The target is the flagellar biosynthesis protein FliT from an unclassified Erwinia, and the sequence used may cover only one domain of it. The site is a largely helical surface with an adjoining loop, where leucines and other nonpolar residues lie among charged ones. The binder is a nanobody. All structures and effects on binding described here come from computer modelling, and none has been measured.

Target sequence: MKLAPSLQQNYQHLLQLSQTMLRLANQGDWDTLVTEEAEYAATVKRIEAVTVVTPLTPVALQQLRPLLRHLLDNEIEIRRLVKRRQDELGQLMNNNTQQKNVLKAYGNMAGNVLMHPTASR

Starting nanobody: QVQLQESGGGLVQAGGSLRLSCAASGNIPPSDITGWYRQAPGKERELVAGIGRFAVKVYADSVKGRFTISRDNAKNTVYLQMNSLKPEDTAVYYCAVWDVFRDVADTEYAYWGQGTQVTVSS

Predicted structure:
């Protein structure tokens, strides 16, 4: 069965968002990255709604494989860059005892959406 | 290492419903799909349904419209709601985790549960 046009458009949008998020992570624009995560999540939910009505066949899934590969590769690299930033912040804050507790709380919250696969599956 | 535990199989009359559960322990790789295969006596295992990252849901044509796959991320559990069951659905149902980039017929490189028997009487 052919891939529905609205589903194709939503997956293409998801890819565009992941590419934007990767660029923001490379540039160190973490505040904008967090904002873009909301639209990424909303796009996943829109895809979910379409697949409830019109689920993928194995043929349609095979057609999506290159896009899904690209999404996965981008997510892996974004997670790596976010992790590196969290480690850098940890090192910078080690000389200030009061700020260690703030960093731990912030690191646990800010990185979880993309880095918590059981929650986002 | 992923371990899978199926539950919910049993005997049901045609037209009835069953809900299968697959609880996973361990970390499922991000590229993997979790779902269900089934094997009737004398037949090869065949894909039933799968659910994965990026809102991926896939169904075999033979169960589309009758079966619904879902996931509870908090419990790390995948469910298969099976409605309008037919005698042809009689099989051992296996939970499986497989790479989205492999052929769905290639069962050599998947993680498998023990299987749960589903029997649909006429």
């Amino acid at each position: 069965m052919k891939l529905a046009p609205s589903l194709q458009q939503n997956y293409q949008h998801l890819l565009q968002l992941s590419q934007t998020m990767l660029r923001l992570a490379n540039q160190g624009d973490w505040d904008t990255l967090v904002t873009e995560e909301a639209e990424y999540a909303a796009t996943v939910k829109r895809i979910e709604a379409v697949t409830v009505v019109t689920p993928l066949t194995p043929v349609a899934l095979q057609q999506l494989r290159p896009l899904l590969r690209h999404l996965l590769d981008n997510e892996i690299e974004i997670r790596r860059l976010v992790k590196r930033r969290q480690d850098e912040l940890g090192q910078l804050m080690n000389n200030n005892t009061q700020q260690k507790n703030v960093l731990k709380a912030y690191g646990n919250m800010a990185g979880n959406v993309l880095m918590h696969p059981t929650a986002s599956r | 290492q992923v371990q899978l535990q199926e539950s919910g199989g049993g005997l049901v009359q045609a037209g009835g419903s069953l809900r299968l559960s697959c609880a996973a322990s361990g970390n499922i790789p991000p590229s993997d799909i979790t779902g269900w295969y089934r094997q009737a006596p004398g037949k090869e295992r065949e894909l039933v349904a799968g659910i994965g990252r990026f809102a991926v849901k896939v169904y075999a044509d033979s169960v589309k419209g009758r079966f619904t796959i879902s996931r509870d991320n908090a419990k790390n559990t995948v469910y298969l709601q099976m409605n309008s069951l037919k005698p042809e659905d009689t099989a051992v149902y296996y939970c499986a985790v497989w790479d989205v980039f492999r052929d769905v017929a290639d069962t050599e490189y998947a993680y498998w549960g023990q299987g749960t028997q589903v029997t649909v009487s006429s």

Residues are numbered sequentially along each chain, not by an antibody scheme. In the starting model, the binder's CDR2 reaches from the target's Y11 and E75 across a leucine-rich patch to the loop around L56, while CDR3 lies against the target's R65, R69 and L72. Each step edits the reference, meaning the best design so far, and is compared with it.

Step 1 combines R to V at position 53 in CDR2 with D to Y at position 103 in CDR3. The binder's R53 forms a salt bridge with the target's E75 but also sits near the like-charged R79, and its D103 only grazes the target's R65. Together the edits are expected to hurt greatly and are dropped. The model yields no reliable bound arrangement. Valine cannot keep the salt bridge, a plausible cause, but this step does not separate the two edits.

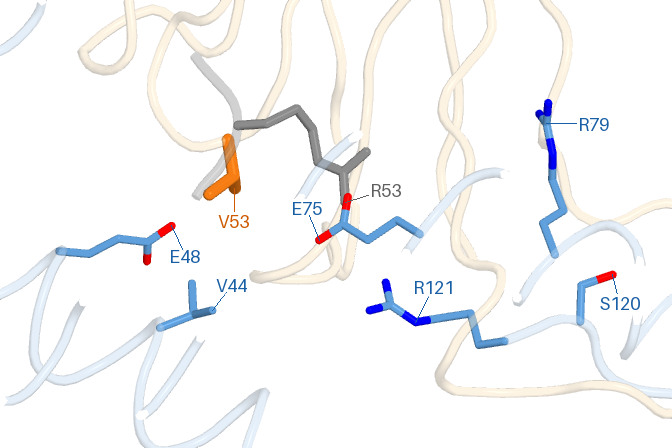
R to V at position 53 near the target's E75 and R79, with the old side chain in gray, the new one in orange and target residues in blue. In every panel, a dashed line is a polar contact in that particular model; only those that persist from model to model count as bonds in the text.

Step 2 changes V to I at position 56 in CDR2, where the valine rests against the target's L68. No appreciable effect on binding is predicted, and the reference stands. Isoleucine reaches the target's L56 and L61 as well as L68, so this nonpolar patch appears to have room for the extra carbon without rewarding it.

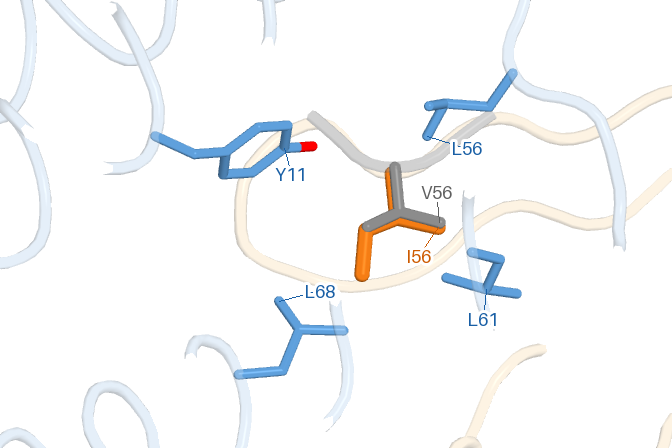
V to I at position 56, with the target's L56, L61 and L68.

Step 3 is R to I at position 102 in CDR3, whose backbone hydrogen-bonds to the target's R65. This is expected to hurt severely, and arginine stays. The variant cannot be placed on the target with confidence. A backbone bond needs no particular side chain, so the effect may be indirect, with a branched, nonpolar residue disfavoring the loop shape that presents the bond.

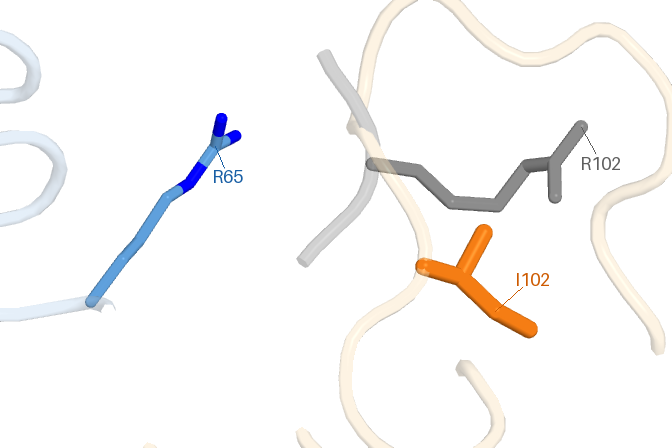
R to I at position 102, overlaid on the reference pose beside the target's R65.

Step 4 makes the edit R to F at position 53, replacing the binder's salt-bridge partner for the target's E75. A large loss of binding is expected, so the edit is discarded. No dependable complex emerges. Phenylalanine, like the valine of step 1, offers nothing to a carboxylate, which suggests that this position needs a positive charge.

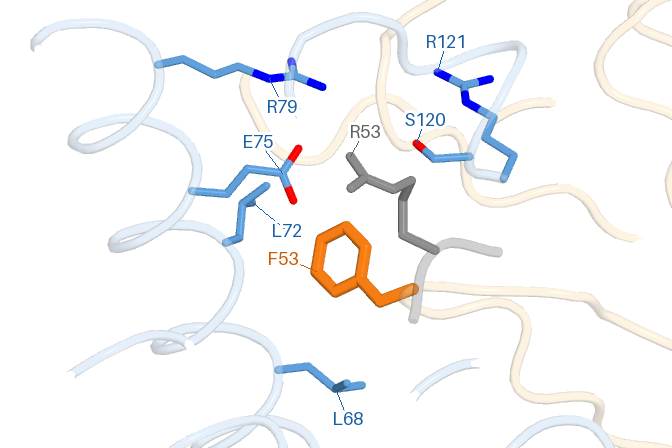
R to F at position 53, overlaid on the reference pose among the target's L72, E75 and R79.

Step 5 tests I to W at position 28 in CDR1, a residue with no consistent contact to the target. The edit is expected to hurt badly and is not kept. The binding mode becomes uncertain, and the contacts do not explain why. The large indole ring might disturb the conformation of CDR1.

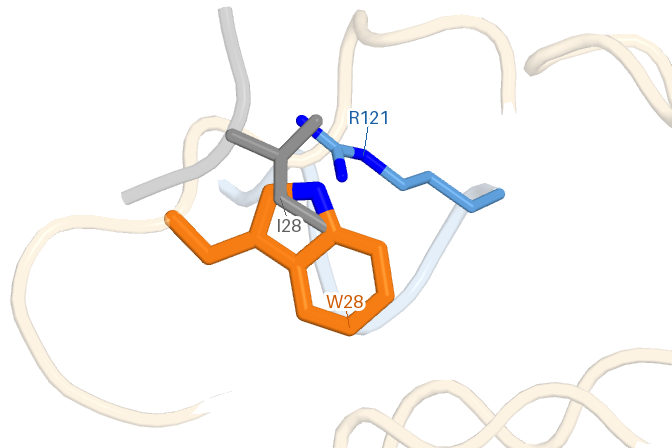
I to W at position 28, overlaid on the reference pose with the target's R121.

Step 6 introduces V to P at position 56, the binder residue that lies against the target's L68. Predicted binding falls sharply, and valine is retained. The model no longer settles on a pose. Since isoleucine is tolerated here, the likely problem is the backbone, where proline removes the amide hydrogen and restricts the shapes open to CDR2.

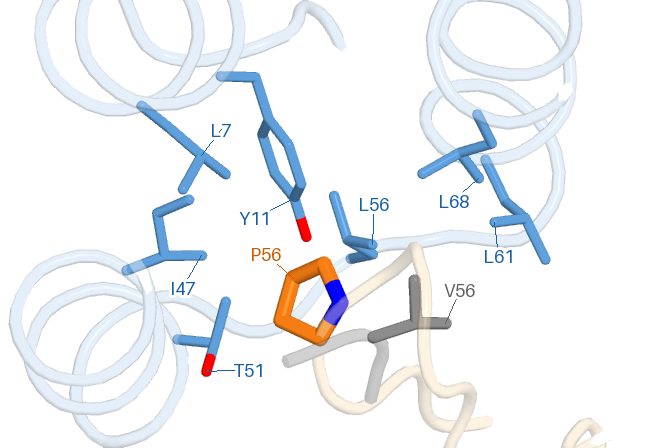
V to P at position 56, overlaid on the reference pose near the target's L56, L61 and L68.

Step 7 changes S to K at position 31 in CDR1, where the serine just brushes the target's L72. This edit is expected to hurt greatly and is set aside. The variant has no convincing placement on the target. A long, charged side chain may be hard to accommodate beside a leucine, where the small serine fits.

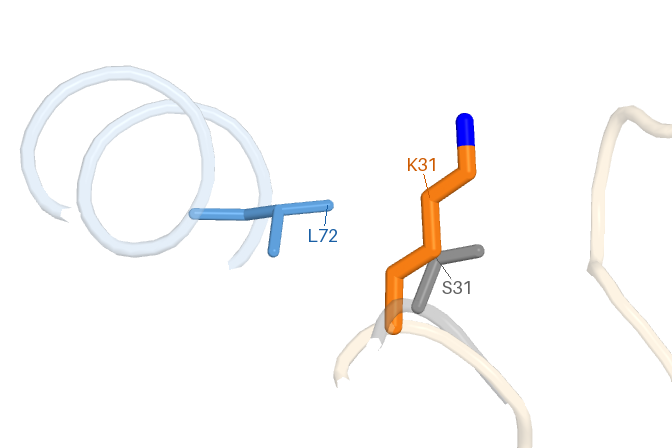
S to K at position 31, overlaid on the reference pose beside the target's L72.

Step 8 is R to K at position 53, where the arginine pairs with the target's E75 and lies close to its R79. The edit is expected to help, and the variant becomes the reference. Lysine keeps the salt bridge to E75, while the close approach to R79 disappears. Its more compact charged group probably preserves the attraction with less repulsion, an option that neither uncharged replacement offers.

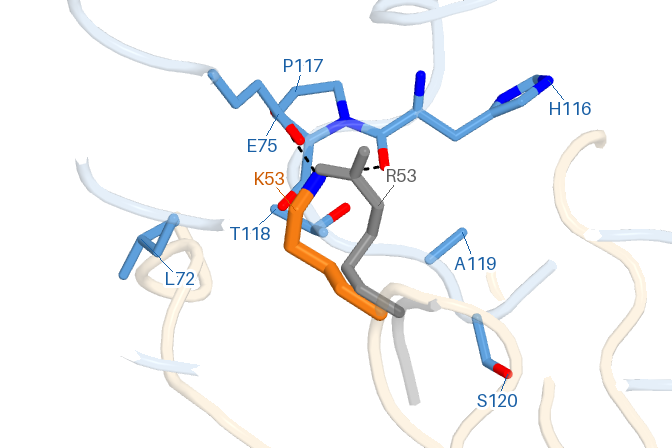
R to K at position 53, with the target's L72, E75 and A119.

Step 9 makes the edit D to F at position 103, a CDR3 residue in marginal contact with the target's R65. It is expected to hurt severely, so aspartate remains. No trustworthy pose is found. The aspartate may complement the positive charge around R65 or support the shape of CDR3, and an aromatic ring may do neither. Either edit in step 1 could therefore have contributed to that result.

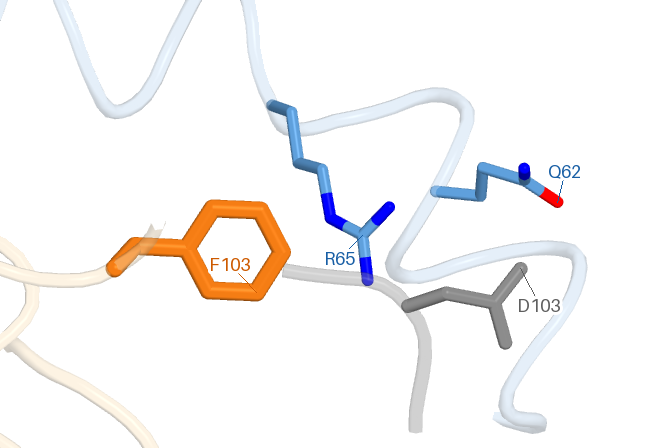
D to F at position 103, overlaid on the reference pose near the target's Q62 and R65.

Step 10 tests I to L at position 51 in CDR2, which makes no lasting contact with the target. Predicted binding is about the same, and the edit is not adopted. The leucine touches R121 at the end of the target chain, and the binder's K57 gains a backbone hydrogen bond to the target's L56, but the binder's F54 loses contact with E75. These changes may offset one another or simply matter little.

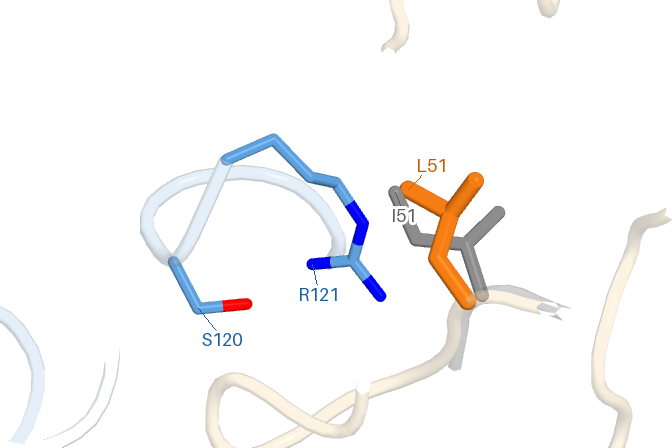
I to L at position 51, with the target's S120 and R121.

Step 11 introduces R to K at position 102, the residue bonded through its backbone to the target's R65. This is expected to make little difference, and the reference keeps its arginine. Lysine maintains the same hydrogen bond. Taken with step 3, the result suggests that a long, flexible, basic side chain suits this position, although it does not show which of those properties counts.

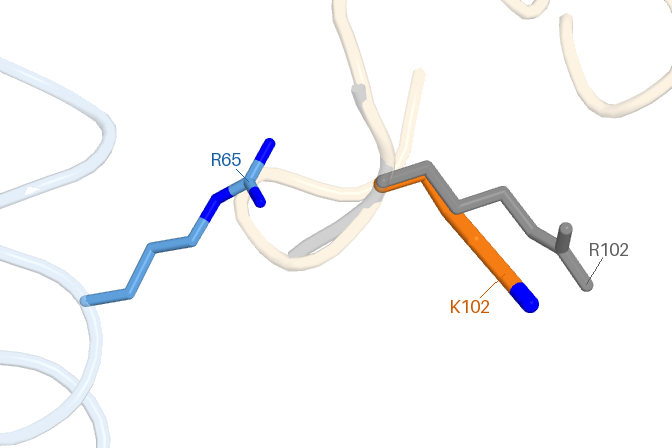
R to K at position 102, beside the target's R65.

Step 12 pairs two CDR2 edits, F to Y at position 54 and V to S at position 58. The binder's F54 makes a backbone hydrogen bond to the target's Y11 and nestles against L68, L71, L72 and E75, while its V58 covers the target's L56, T57, P58 and L61. The pair is expected to hurt greatly and is rejected. The model cannot dock the variant reliably. Both edits put a hydroxyl into mostly nonpolar surroundings, and serine also offers less surface, so either could be responsible.

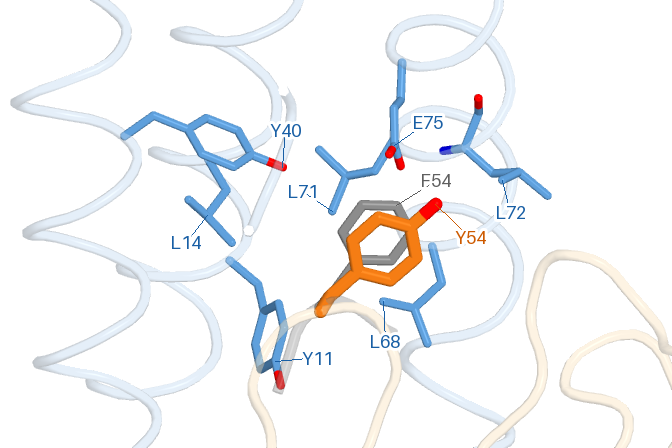
F to Y at position 54, with the target's Y11, L68, L71, L72 and E75.

Step 13 changes Y to E at position 59 in CDR2. The tyrosine lies against the target's P55 and shares a backbone-to-backbone hydrogen bond with its L56. Here the edit is expected to help, and it is carried forward in the new reference. Glutamate keeps both interactions, so the ring appears dispensable. Elsewhere the binder's F54 gains contact with the target's L14, and the backbones of its A55 and K57 bond to the target's T51 and L56, respectively. The binder's V58 loses the target's T57, and its K64 loses P55. The gain may come from a better seating of CDR2 as a whole, since the glutamate itself finds no new partner.

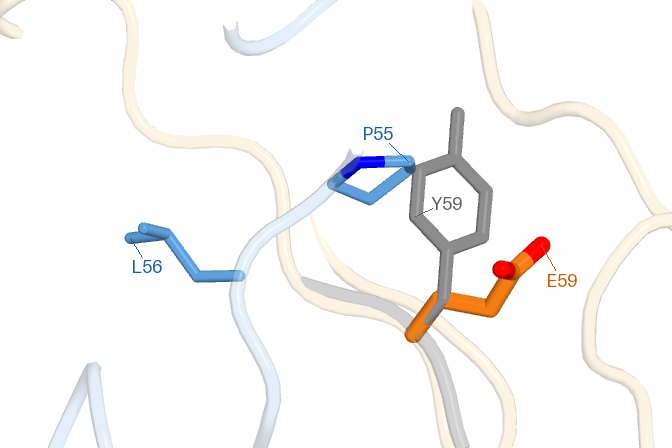
Y to E at position 59, with the target's P55 and L56.

Step 14 combines A to H at position 55 with V to F at position 58. The binder's A55 sits against the target's I47 and E48 and bonds through its backbone to T51, and its V58 contacts the target's P58 and L61. These edits are expected to hurt badly, and neither is kept. The bound arrangement is left unresolved. Both place a ring where a small side chain fits closely, so crowding is plausible, but it cannot be assigned to one position.

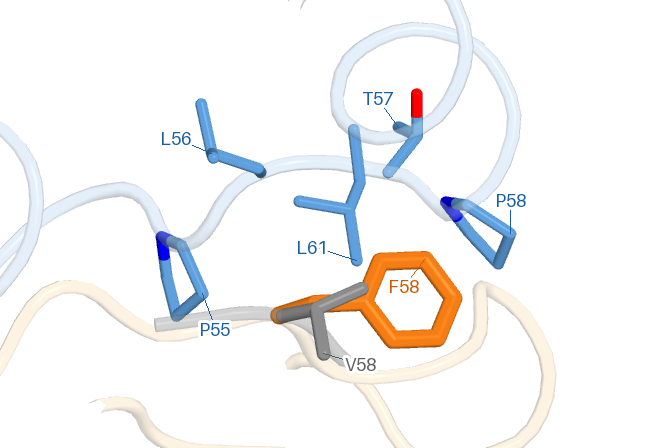
V to F at position 58, overlaid on the reference pose with the target's L56, P58 and L61.

Step 15 is I to T at position 33 in CDR1, where the isoleucine leans on the target's L61. A large drop in binding is predicted, leaving the reference as it is. The nanobody shifts on the target, with the threonine now touching the target's L72 and the binder's F54 parting from L14. The larger, nonpolar isoleucine probably helps hold the nanobody in register over the leucine patch.

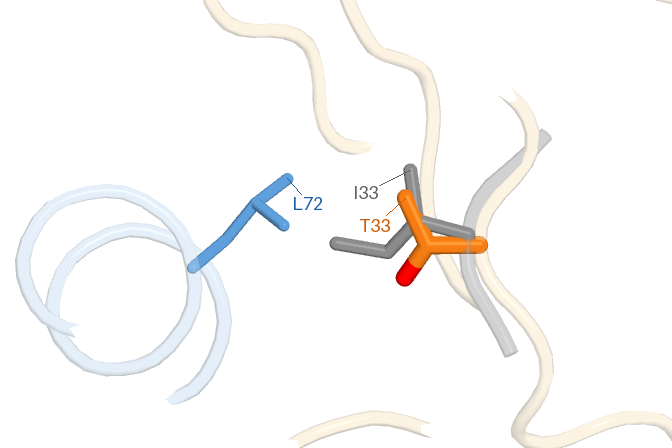
I to T at position 33 near the target's L72, with the earlier binder overlaid on the variant's pose.

Step 16 joins F to W at position 54 with V to I at position 56. The binder's F54 contacts the target's L14, L68, L71 and L72 and bonds through its backbone to Y11, while its V56 touches the target's L68. The combination is expected to help, and both edits enter the reference. Tryptophan keeps these interactions except the one with L14, lies against the target's E75, and adds hydrogen bonds to Y40 and E75. Isoleucine reaches the target's L61 as well as L68, and the binder's K57 gains contact with the target's V52. The isoleucine alone made no clear difference in step 2, which points to the tryptophan, although the background has since changed. Its large ring and polar NH plausibly suit a leucine pocket with a polar rim.

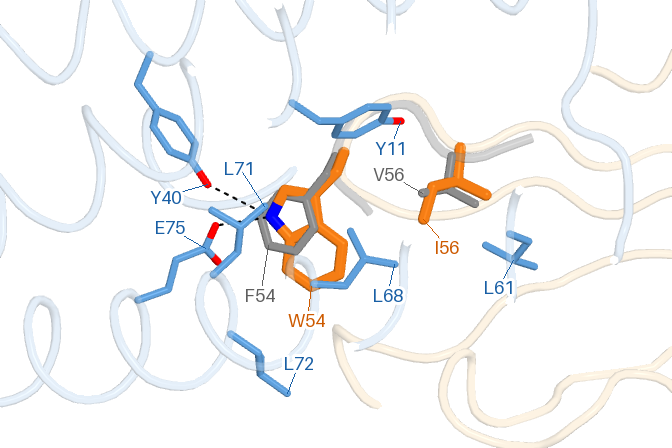
F to W at position 54 and V to I at position 56, with the target's Y11, Y40, L61, L68, L72 and E75.

Step 17 tests N to D at position 27 in CDR1, which lightly touches the target's R121. The edit is expected to be neutral and is not carried forward. Aspartate makes no stable contact despite its opposite charge, perhaps because the end of the target chain is too mobile to hold a salt bridge.

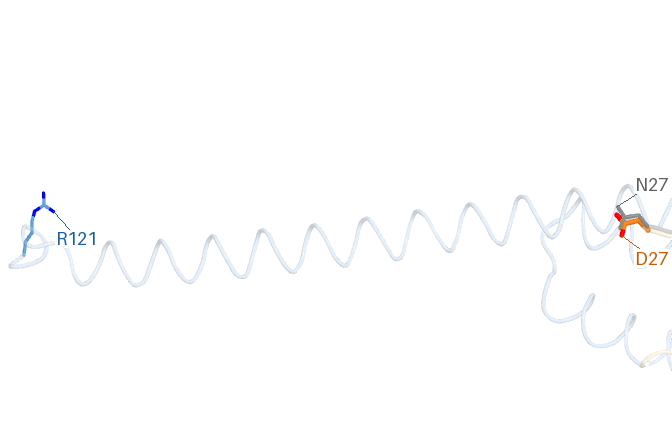
N to D at position 27, with the target's R121.

Step 18 combines S to T at position 31 with F to I at position 101 in CDR3. The binder's S31 skims the target's L72, and its F101 spreads across the target's R65, L68, R69 and L72. The pair is expected to hurt, though less than the earlier losses, and is dropped. Threonine sits more firmly against L72, and the binder's framework residue L47 gains contact with the target's P58. Isoleucine still touches L68, R69 and L72 but meets R65 through a backbone hydrogen bond instead of side-chain packing. Losing the broad aromatic face may outweigh these gains, although position 31 may also tolerate little beyond serine.

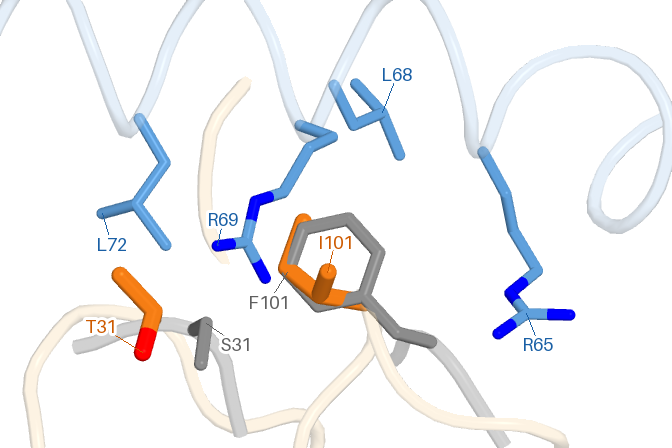
F to I at position 101 and S to T at position 31, with the target's R65, L68, R69 and L72.

The best design overall is the reference from step 16, which differs from the start by K53, W54, I56 and E59. Its interface is modelled with confidence, and it is predicted to bind far better than the starting nanobody.

Final nanobody: QVQLQESGGGLVQAGGSLRLSCAASGNIPPSDITGWYRQAPGKERELVAGIGKWAIKVEADSVKGRFTISRDNAKNTVYLQMNSLKPEDTAVYYCAVWDVFRDVADTEYAYWGQGTQVTVSS

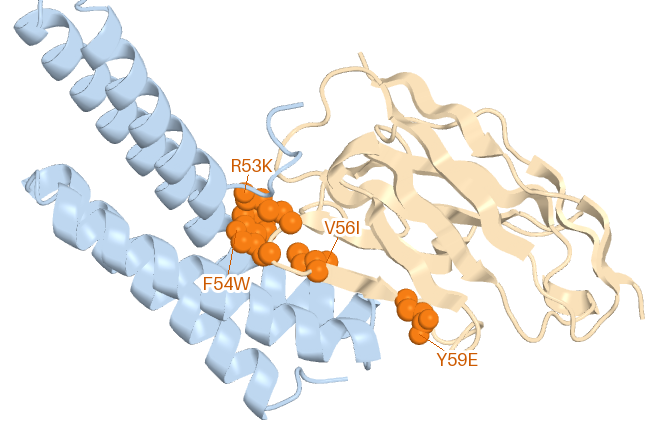
The final complex, with the target in pale blue, the binder in pale orange and the side chains that differ from the start as orange spheres.

For this target, the predictions favor an interface carried mainly by CDR2. Binder position 53 calls for a positive charge facing the target's E75, with lysine preferred to arginine. Position 54 suits a large aromatic, with tryptophan lying among the target's L68, L71 and L72 and bonding to Y40 and E75. Position 56 takes valine or isoleucine, and the best model retains alanine at 55 and valine at 58. The backbones of binder residues 57 and 59 pair with the target's L56, and glutamate is favored over tyrosine at 59. Outside CDR2, the models support isoleucine at 33, phenylalanine at 101, arginine or lysine at 102 and aspartate at 103, with the CDR3 backbone bonded to the target's R65.

The predictions argue against uncharged replacements at binder position 53, proline at 56, isoleucine at 102, threonine at 33, and large side chains at 28, 31 or 103, even though those last positions hardly touch the target. The cautions against tyrosine at 54, histidine at 55, serine or phenylalanine at 58, threonine at 31 and isoleucine at 101 are less certain, because each appears only alongside another edit. Edits near the target's terminal R121, at binder positions 27 and 51, bring no predicted benefit.